The binder covers a patch of mostly strand surface on its target, a CheW-like domain-containing protein. Valines and an isoleucine offer nonpolar contact there, alongside several glutamates and a pair of arginines.

Target sequence: MADMAQYVTLGIASELLAVPVERVQEILEVQLVSRLPHAPDYLLGMIDVRGQGVPVVDLCRKLGFDASEDTENTRIIVLNVTVSGRELTFGLKTDRVFEVTVLDEPDLEPPPEIGVKWRSEFIAGIGRRHRAFVTVLDLNRLFEASEISVIAPSNQADGRAA

Starting design, an 84-residue minibinder: DEQKKAREMFQEELDYLADAGKEDPVAQQLLDETKKRKKEVMKKMKTLTPAEQKKEYLRQKREFLRNYLEVSERRNVKRQEQNQ

Modelled complex:
């Protein structure tokens, strides 16, 4: 029996995206965020998750869309990723979360070279769910090293302790 | 370890369902079912290898996320009805 990868599907603007379920810590309803001075515009601020400060990224702004207004469907997906052996926890603010599911096929297709609205380095691949296209995010590439220093704990983000 | 992570995750699910269950019989039913599921899963995990525990933890996380999405959608619909 082959285990198919499972995803949480989500929406931003009119786009259907997916992230691997094993990277999802939890899903939260929208909360007021504690804004960070001098942060990039896609970094909304910090939220408290059981005593842990978690940076929240506006996925729309990160991908180059206009920010959406919060609604009752707005969700924050708290994610754990490992980059270069380091664990990062951050939230993605999304317009809606749909389901936990498998995609129609186990293999993803590469993103098209022409007509891509987003930078292809953020995309792990293109899949389908009920024949609709689903863009699978590459969470390991979503942030560059310089961006990680902004969203990680401040003492490591600065690099000045060296 | 995976057993500690699973225990903490079940507590989060139970807390969410208990809060939602004050106003939603479906959430209350899911709460009762989740209490039974926690007991069975935690007992099973004691007999599993670390690799099997990781698979079981992910299975239970998928169940929690599914229950959350169902109940949270029911709460959104209720809020929209109250705001109209």
């Amino acid at each position: 029996m082959a285990d198919m990868a499972q995803y949480v599907t989500l929406g931003i603007a009119s786009e259907l995206l997916a992230v691997p379920v094993e990277r999802v810590q939890e899903i939260l309803e929208v909360q007021l965020v504690s804004r960070l001075p001098h942060a990039p515009d896609y970094l909304l601020g910090m939220i408290d998750v059981r005593g842990q400060g978690v940076p929240v990224v506006d996925l729309c702004r990160k991908l180059g869309f206009d920010a959406s207004e919060d609604t009752e469907n707005t969700r924050i997906i708290v994610l754990n990723v490992t980059v270069s052996g380091r664990e990062l926890t951050f939230g993605l603010k999304t317009d809606r979360v749909f389901e936990v599911t498998v995609l129609d096929e186990p293999d993803l297709e590469p993103p098209p070279e022409i007509g891509v609205k987003w930078r292809s380095e953020f995309i792990a691949g293109i899949g389908r769910r009920h024949r609709a296209f689903v863009t699978v995010l590459d969470l390991n590439r979503l942030f560059e090293a310089s961006e990680i220093s902004v969203i990680a704990p401040s003492n490591q983000a600065d690099g000045r302790a060296a | 370890d995976e057993q500690k992570k699973a225990r903490e995750m079940f507590q989060e699910e139970l807390d969410y369902l208990a809060d939602a269950g004050k106003e939603d019989p479906v959430a209350q039913q899911l709460l009762d079912e989740t209490k039974k599921r926690k007991k069975e899963v935690m007992k099973k995990m004691k007999t599993l290898t670390p690799a099997e525990q990781k698979k079981e933890y992910l299975r239970q996380k998928r169940e929690f996320l599914r229950n959350y999405l169902e109940v949270s959608e029911r709460r959104n619909v209720k809020r929209q009805e109250q705001n109209q």

The binder meets the target mainly through helix 3, with a smaller contribution from helix 1. Every structure and outcome here is a computed prediction, with no affinity measurement behind it. Each candidate is built from the current lead, initially the starting design, and compared with it.

## Candidate 1: positions 12 and 80

Binder Glu12, on helix 1, forms a salt bridge with target Arg50 but lies near the like-charged Glu26. Binder Gln80, on helix 3, grazes target Glu72. What happens with arginine in place of both Glu12 and Gln80?

Result: Predicted binding is much stronger, and both edits carry forward. Arg80 rests against target Glu72 and forms a salt bridge, while binder Lys61 gains contact with target Val24. Arg12 removes the repulsion with Glu26 but puts a positive charge beside Arg50. The new salt bridge plausibly helps, though neither edit can be credited alone.

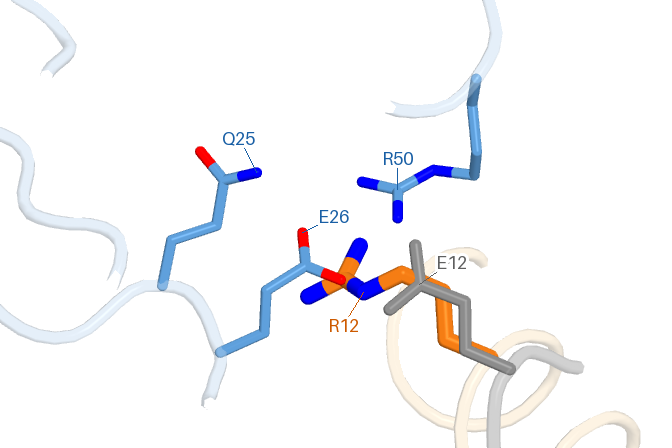
Arginine (orange) in place of binder Glu12 (gray), with target Gln25, Glu26 and Arg50 in blue. In every panel, a dashed line is a polar contact in that particular model; some don't hold up in repeat predictions, and the text doesn't count them.

## Candidate 2: positions 12 and 68

Binder Arg12 touches target Arg50. On helix 3, Tyr68 lies against target Ile27 and Arg75, hydrogen bonding to the latter. How does the design fare with tyrosine in place of Arg12 and valine in place of Tyr68?

Result: The pair is predicted to weaken binding and is dropped. Both new side chains only skim the target, although binder Phe64 gains contact with target Glu26. Valine is probably too short to stand in for the ring, but either edit could be responsible.

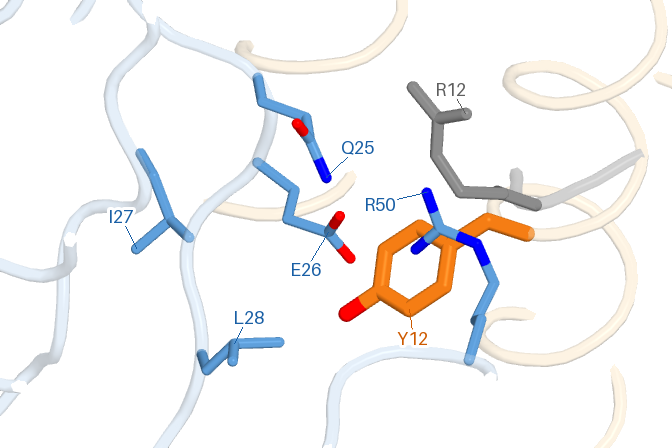
Tyrosine in place of binder Arg12, with target Gln25 through Leu28 and Arg50.

## Candidate 3: position 79

Arg79, on binder helix 3, forms a salt bridge with target Glu29. What does lysine in place of Arg79 do?

Result: Predicted binding is about the same, and Arg79 stays. Lysine finds no lasting partner, which suggests that this salt bridge contributes little.

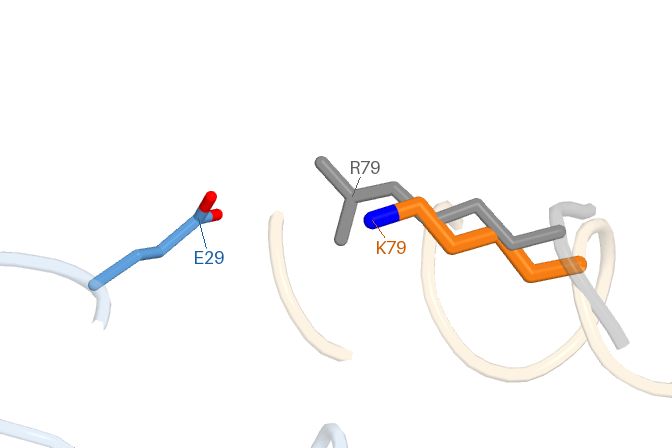
Lysine in place of binder Arg79, with target Glu29.

## Candidate 4: position 72

Ser72, on binder helix 3, hydrogen bonds to target Arg75. What follows from lysine in place of Ser72?

Result: The edit is expected to reduce affinity sharply, so serine stays. Lysine reaches target Glu29, but the serine's hydrogen bond is gone, and binder Tyr68 loses both its packing and its hydrogen bond with Arg75. A long, positive side chain probably crowds and repels that arginine.

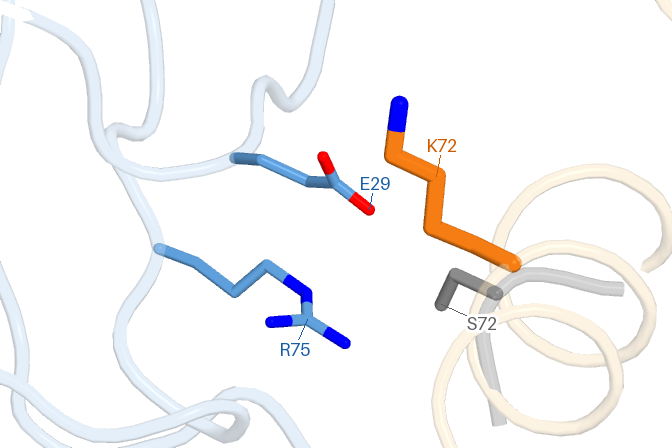
Lysine in place of binder Ser72, with target Glu29 and Arg75.

## Candidate 5: position 80

Binder Arg80 pairs its charge with target Glu72. How does histidine in place of Arg80 compare?

Result: It is predicted to be harmless, but the current lead keeps arginine. Histidine only brushes Glu72, so the salt bridge appears dispensable. This hints that position 12 mattered more in the first candidate.

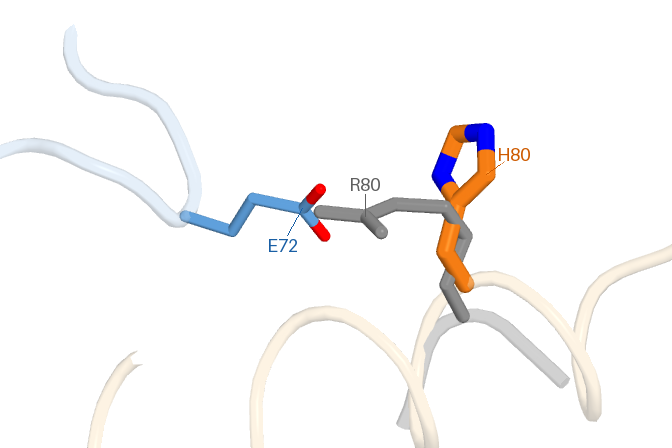
Histidine in place of binder Arg80, with target Glu72.

## Candidate 6: position 62

In the current lead, Arg62 on helix 3 leans against target Gln6 and Val100. What is the effect of valine in place of Arg62?

Result: The edit is predicted to strengthen binding and joins the current lead. Valine keeps both contacts and adds target Val21. Binder Arg66 gains a hydrogen bond to the target's Val100 backbone, while binder Leu69 loses touch with target Ile27. A compact, nonpolar side chain likely suits the neighbouring valines better than a charged one.

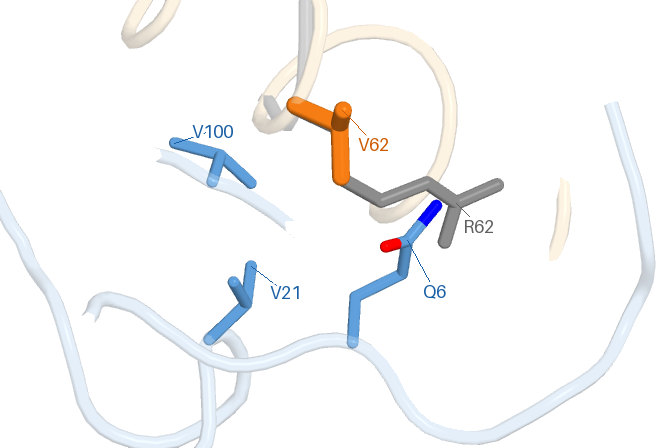
Valine in place of binder Arg62, with target Gln6, Val21 and Val100.

## Candidate 7: positions 65 and 73

On binder helix 3, Leu65 nestles among target Val24, Ile27 and Val100, and Glu73 just reaches target Asn73. What about isoleucine in place of Leu65 and histidine in place of Glu73?

Result: Predicted binding hardly moves, and neither edit is kept. Ile65 meets the same nonpolar partners, which may explain the tolerance, and His73 has no stable contact. Binder Lys61 and Val62 lose their packing with target Val21 and Gln6, respectively.

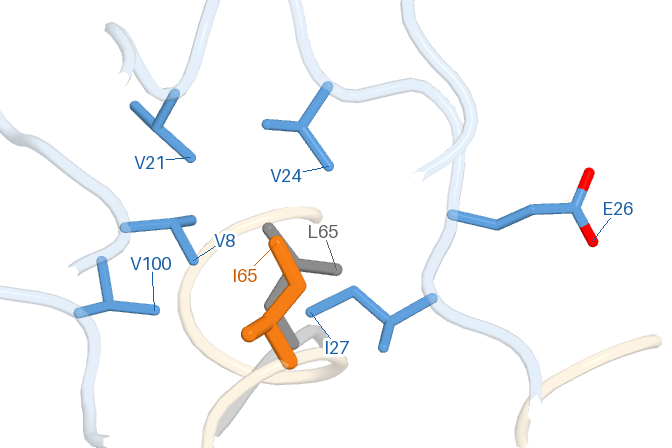
Isoleucine in place of binder Leu65, with target residues including Val24, Ile27 and Val100.

## Candidate 8: position 66

Arg66, on binder helix 3, lies against target Val100 and hydrogen bonds to its backbone. What happens with threonine in place of Arg66?

Result: Affinity is expected to stay about level, and Arg66 remains. Threonine scarcely reaches Val100, but binder Leu69 regains contact with target Ile27, perhaps offsetting the loss.

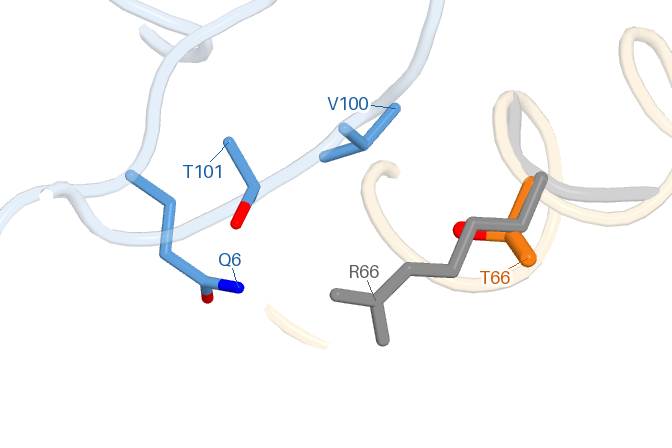
Threonine in place of binder Arg66, with target Gln6, Val100 and Thr101.

## Candidate 9: positions 28 and 70

Neither Gln28 on binder helix 2 nor Glu70 on helix 3 has a regular target partner. What comes of lysine in place of Gln28 and valine in place of Glu70?

Result: The pair is predicted to be neutral and is left behind. The new side chains do not engage the target either, which is the likely reason.

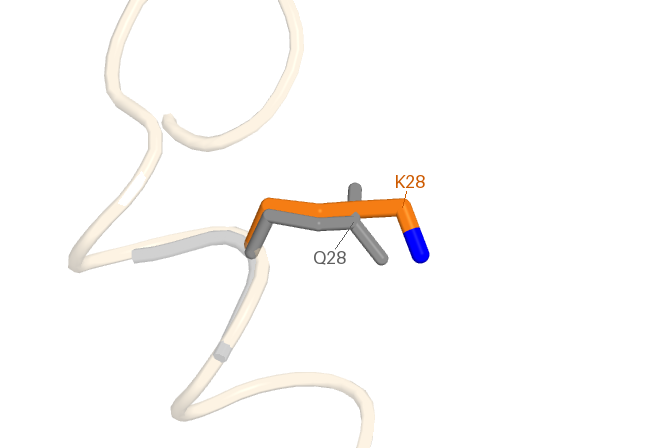
Lysine in place of binder Gln28, with no target residue near enough to show.

## Candidate 10: position 64

Phe64, on binder helix 3, makes no consistent target contact in the current lead. What does tyrosine in place of Phe64 do?

Result: This edit is expected to enhance affinity and carries forward. Tyr64 settles against target Glu26, and binder Arg12 gains a hydrogen bond to the backbone of target Gln25, though binder Val62 loses contact with target Val21. The hydroxyl may make the ring a better neighbour for this polar stretch of strand.

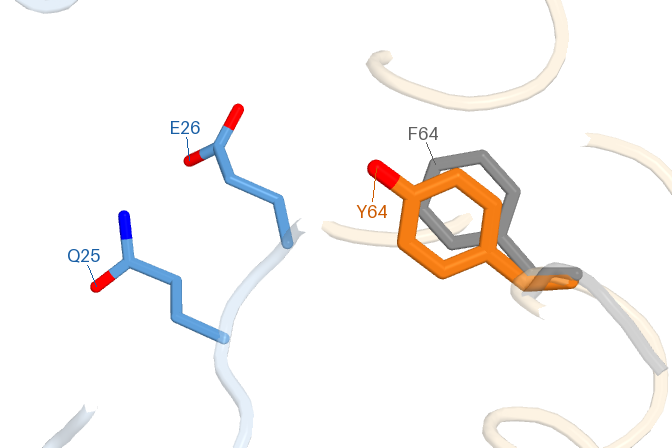
Tyrosine in place of binder Phe64, with target Gln25 and Glu26.

## Candidate 11: position 70

Binder Glu70 has no persistent contact with the target. How does isoleucine in place of Glu70 fare?

Result: Predicted binding is essentially unchanged, so glutamate stays. Isoleucine also goes without a partner, and its nonpolar surface presumably adds nothing to the interface.

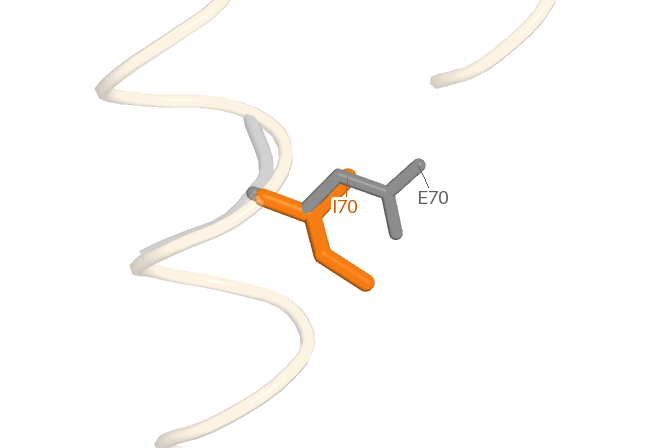
Isoleucine in place of binder Glu70, with no target residue close enough to draw.

## Candidate 12: position 59

Arg59, on binder helix 3, forms a salt bridge with Asp3 in a target loop. What is the effect of histidine in place of Arg59?

Result: The edit is predicted to be harmless, though it is not adopted. Histidine loses the contact altogether. The charge pair may be worth little, as is common when water competes for both partners.

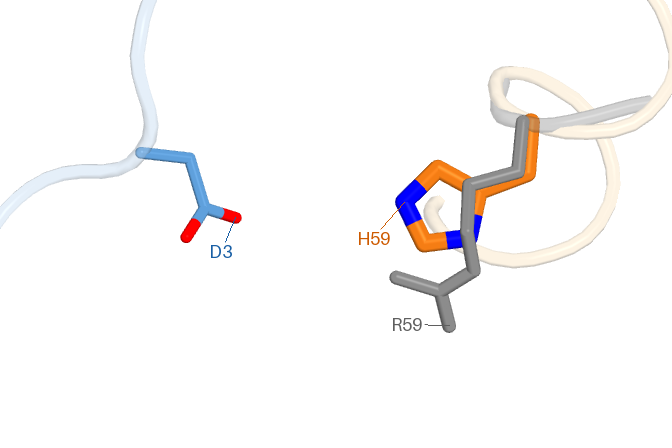
Histidine in place of binder Arg59, with target Asp3.

## Candidate 13: position 68

Binder Tyr68 contacts target Ile27 and Arg75, with a hydrogen bond to the arginine. How does phenylalanine in place of Tyr68 compare?

Result: Expected affinity is much the same, and tyrosine stays. Phenylalanine gives up the hydrogen bond but keeps both packing partners and adds target Leu28 and Glu29. Binder Tyr16 also gains a hydrogen bond to Glu29. Taken with the earlier valine candidate, this suggests that the ring matters more than its hydroxyl.

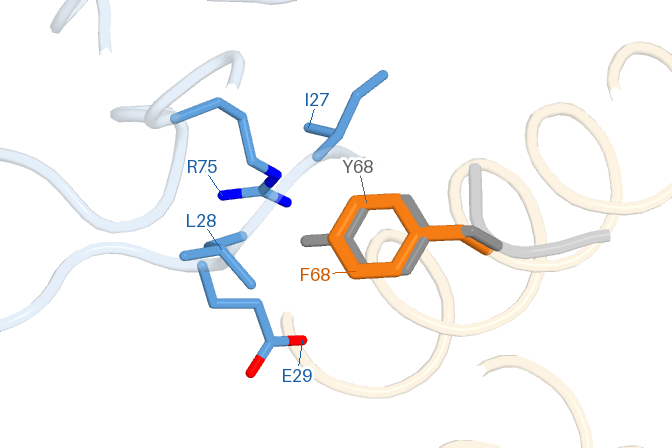
Phenylalanine in place of binder Tyr68, with target Ile27, Leu28, Glu29 and Arg75.

## Candidate 14: positions 64 and 66

Binder Tyr64 rests on target Glu26, while binder Arg66 touches target Val100 and bonds to its backbone. What happens with leucine in place of Tyr64 and tyrosine in place of Arg66?

Result: Predicted binding is far weaker, and both edits are discarded. Leu64 loses hold of Glu26, whereas Tyr66 reproduces the arginine's contacts. That points toward position 64, but the lost contact may not explain so large a drop, and a bulky ring at 66 could share the blame.

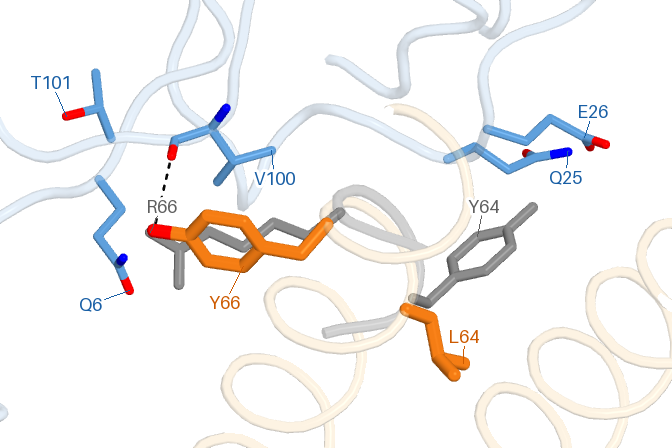
Leucine in place of binder Tyr64 and tyrosine in place of Arg66, with target residues including Glu26 and Val100.

## Candidate 15: position 70

Binder Glu70 still lacks a target partner. What does leucine in place of Glu70 do?

Result: Predicted binding holds level, and the edit is not kept. Like valine and isoleucine, leucine forms no lasting contact, so this position probably lies outside the interface.

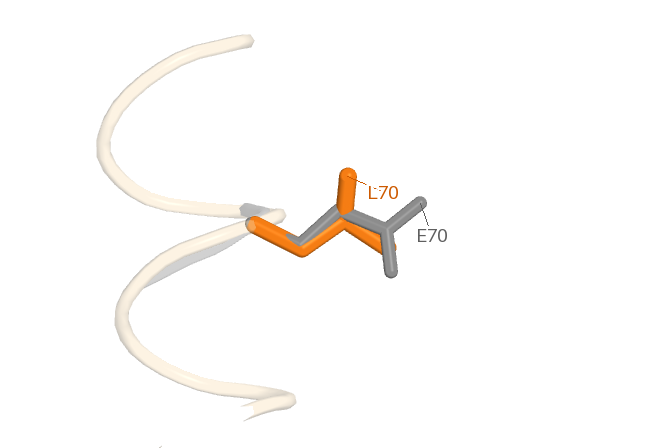
Leucine in place of binder Glu70, with no target residue near enough to appear.

## The final design

The best design overall is candidate 10, predicted to bind far more strongly than the start. It carries arginine in place of Glu12 and Gln80, valine in place of Arg62, and tyrosine in place of Phe64.

Final sequence: DEQKKAREMFQRELDYLADAGKEDPVAQQLLDETKKRKKEVMKKMKTLTPAEQKKEYLRQKVEYLRNYLEVSERRNVKRREQNQ

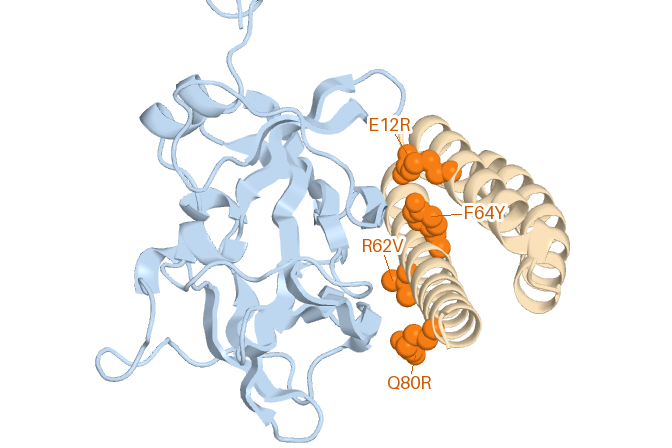
The whole final complex, with the target pale blue, the binder pale orange and side chains that differ from the start as orange spheres.

## What this target wants

The predictions favor a helix that lays nonpolar side chains along the target's strands. Binder Val62, Leu65 and Leu69 together cover target Val24, Ile27, Val97 and Val100, with valine preferred to arginine at 62. Binder Lys61 and Asn76 add hydrogen bonds to the target backbone, though no candidate tests them.

Beside this core, the models favor tyrosine at binder position 64 against target Glu26, an aromatic ring at 68 against Ile27 and Arg75, and a small polar serine at 72. At binder position 12 they appear to prefer arginine, which in the final model bonds to the target's Gln25 backbone and forms a salt bridge with Glu26, although that position is never edited alone.

The clearest thing to avoid is lysine at binder position 72, beside target Arg75. Trading the rings at 64 or 68 for aliphatic side chains also looks harmful in the predictions, on the evidence of paired edits. The salt bridges from binder positions 59, 79 and 80 can each be lost singly at little predicted cost, and nonpolar side chains at 70 bring no predicted gain.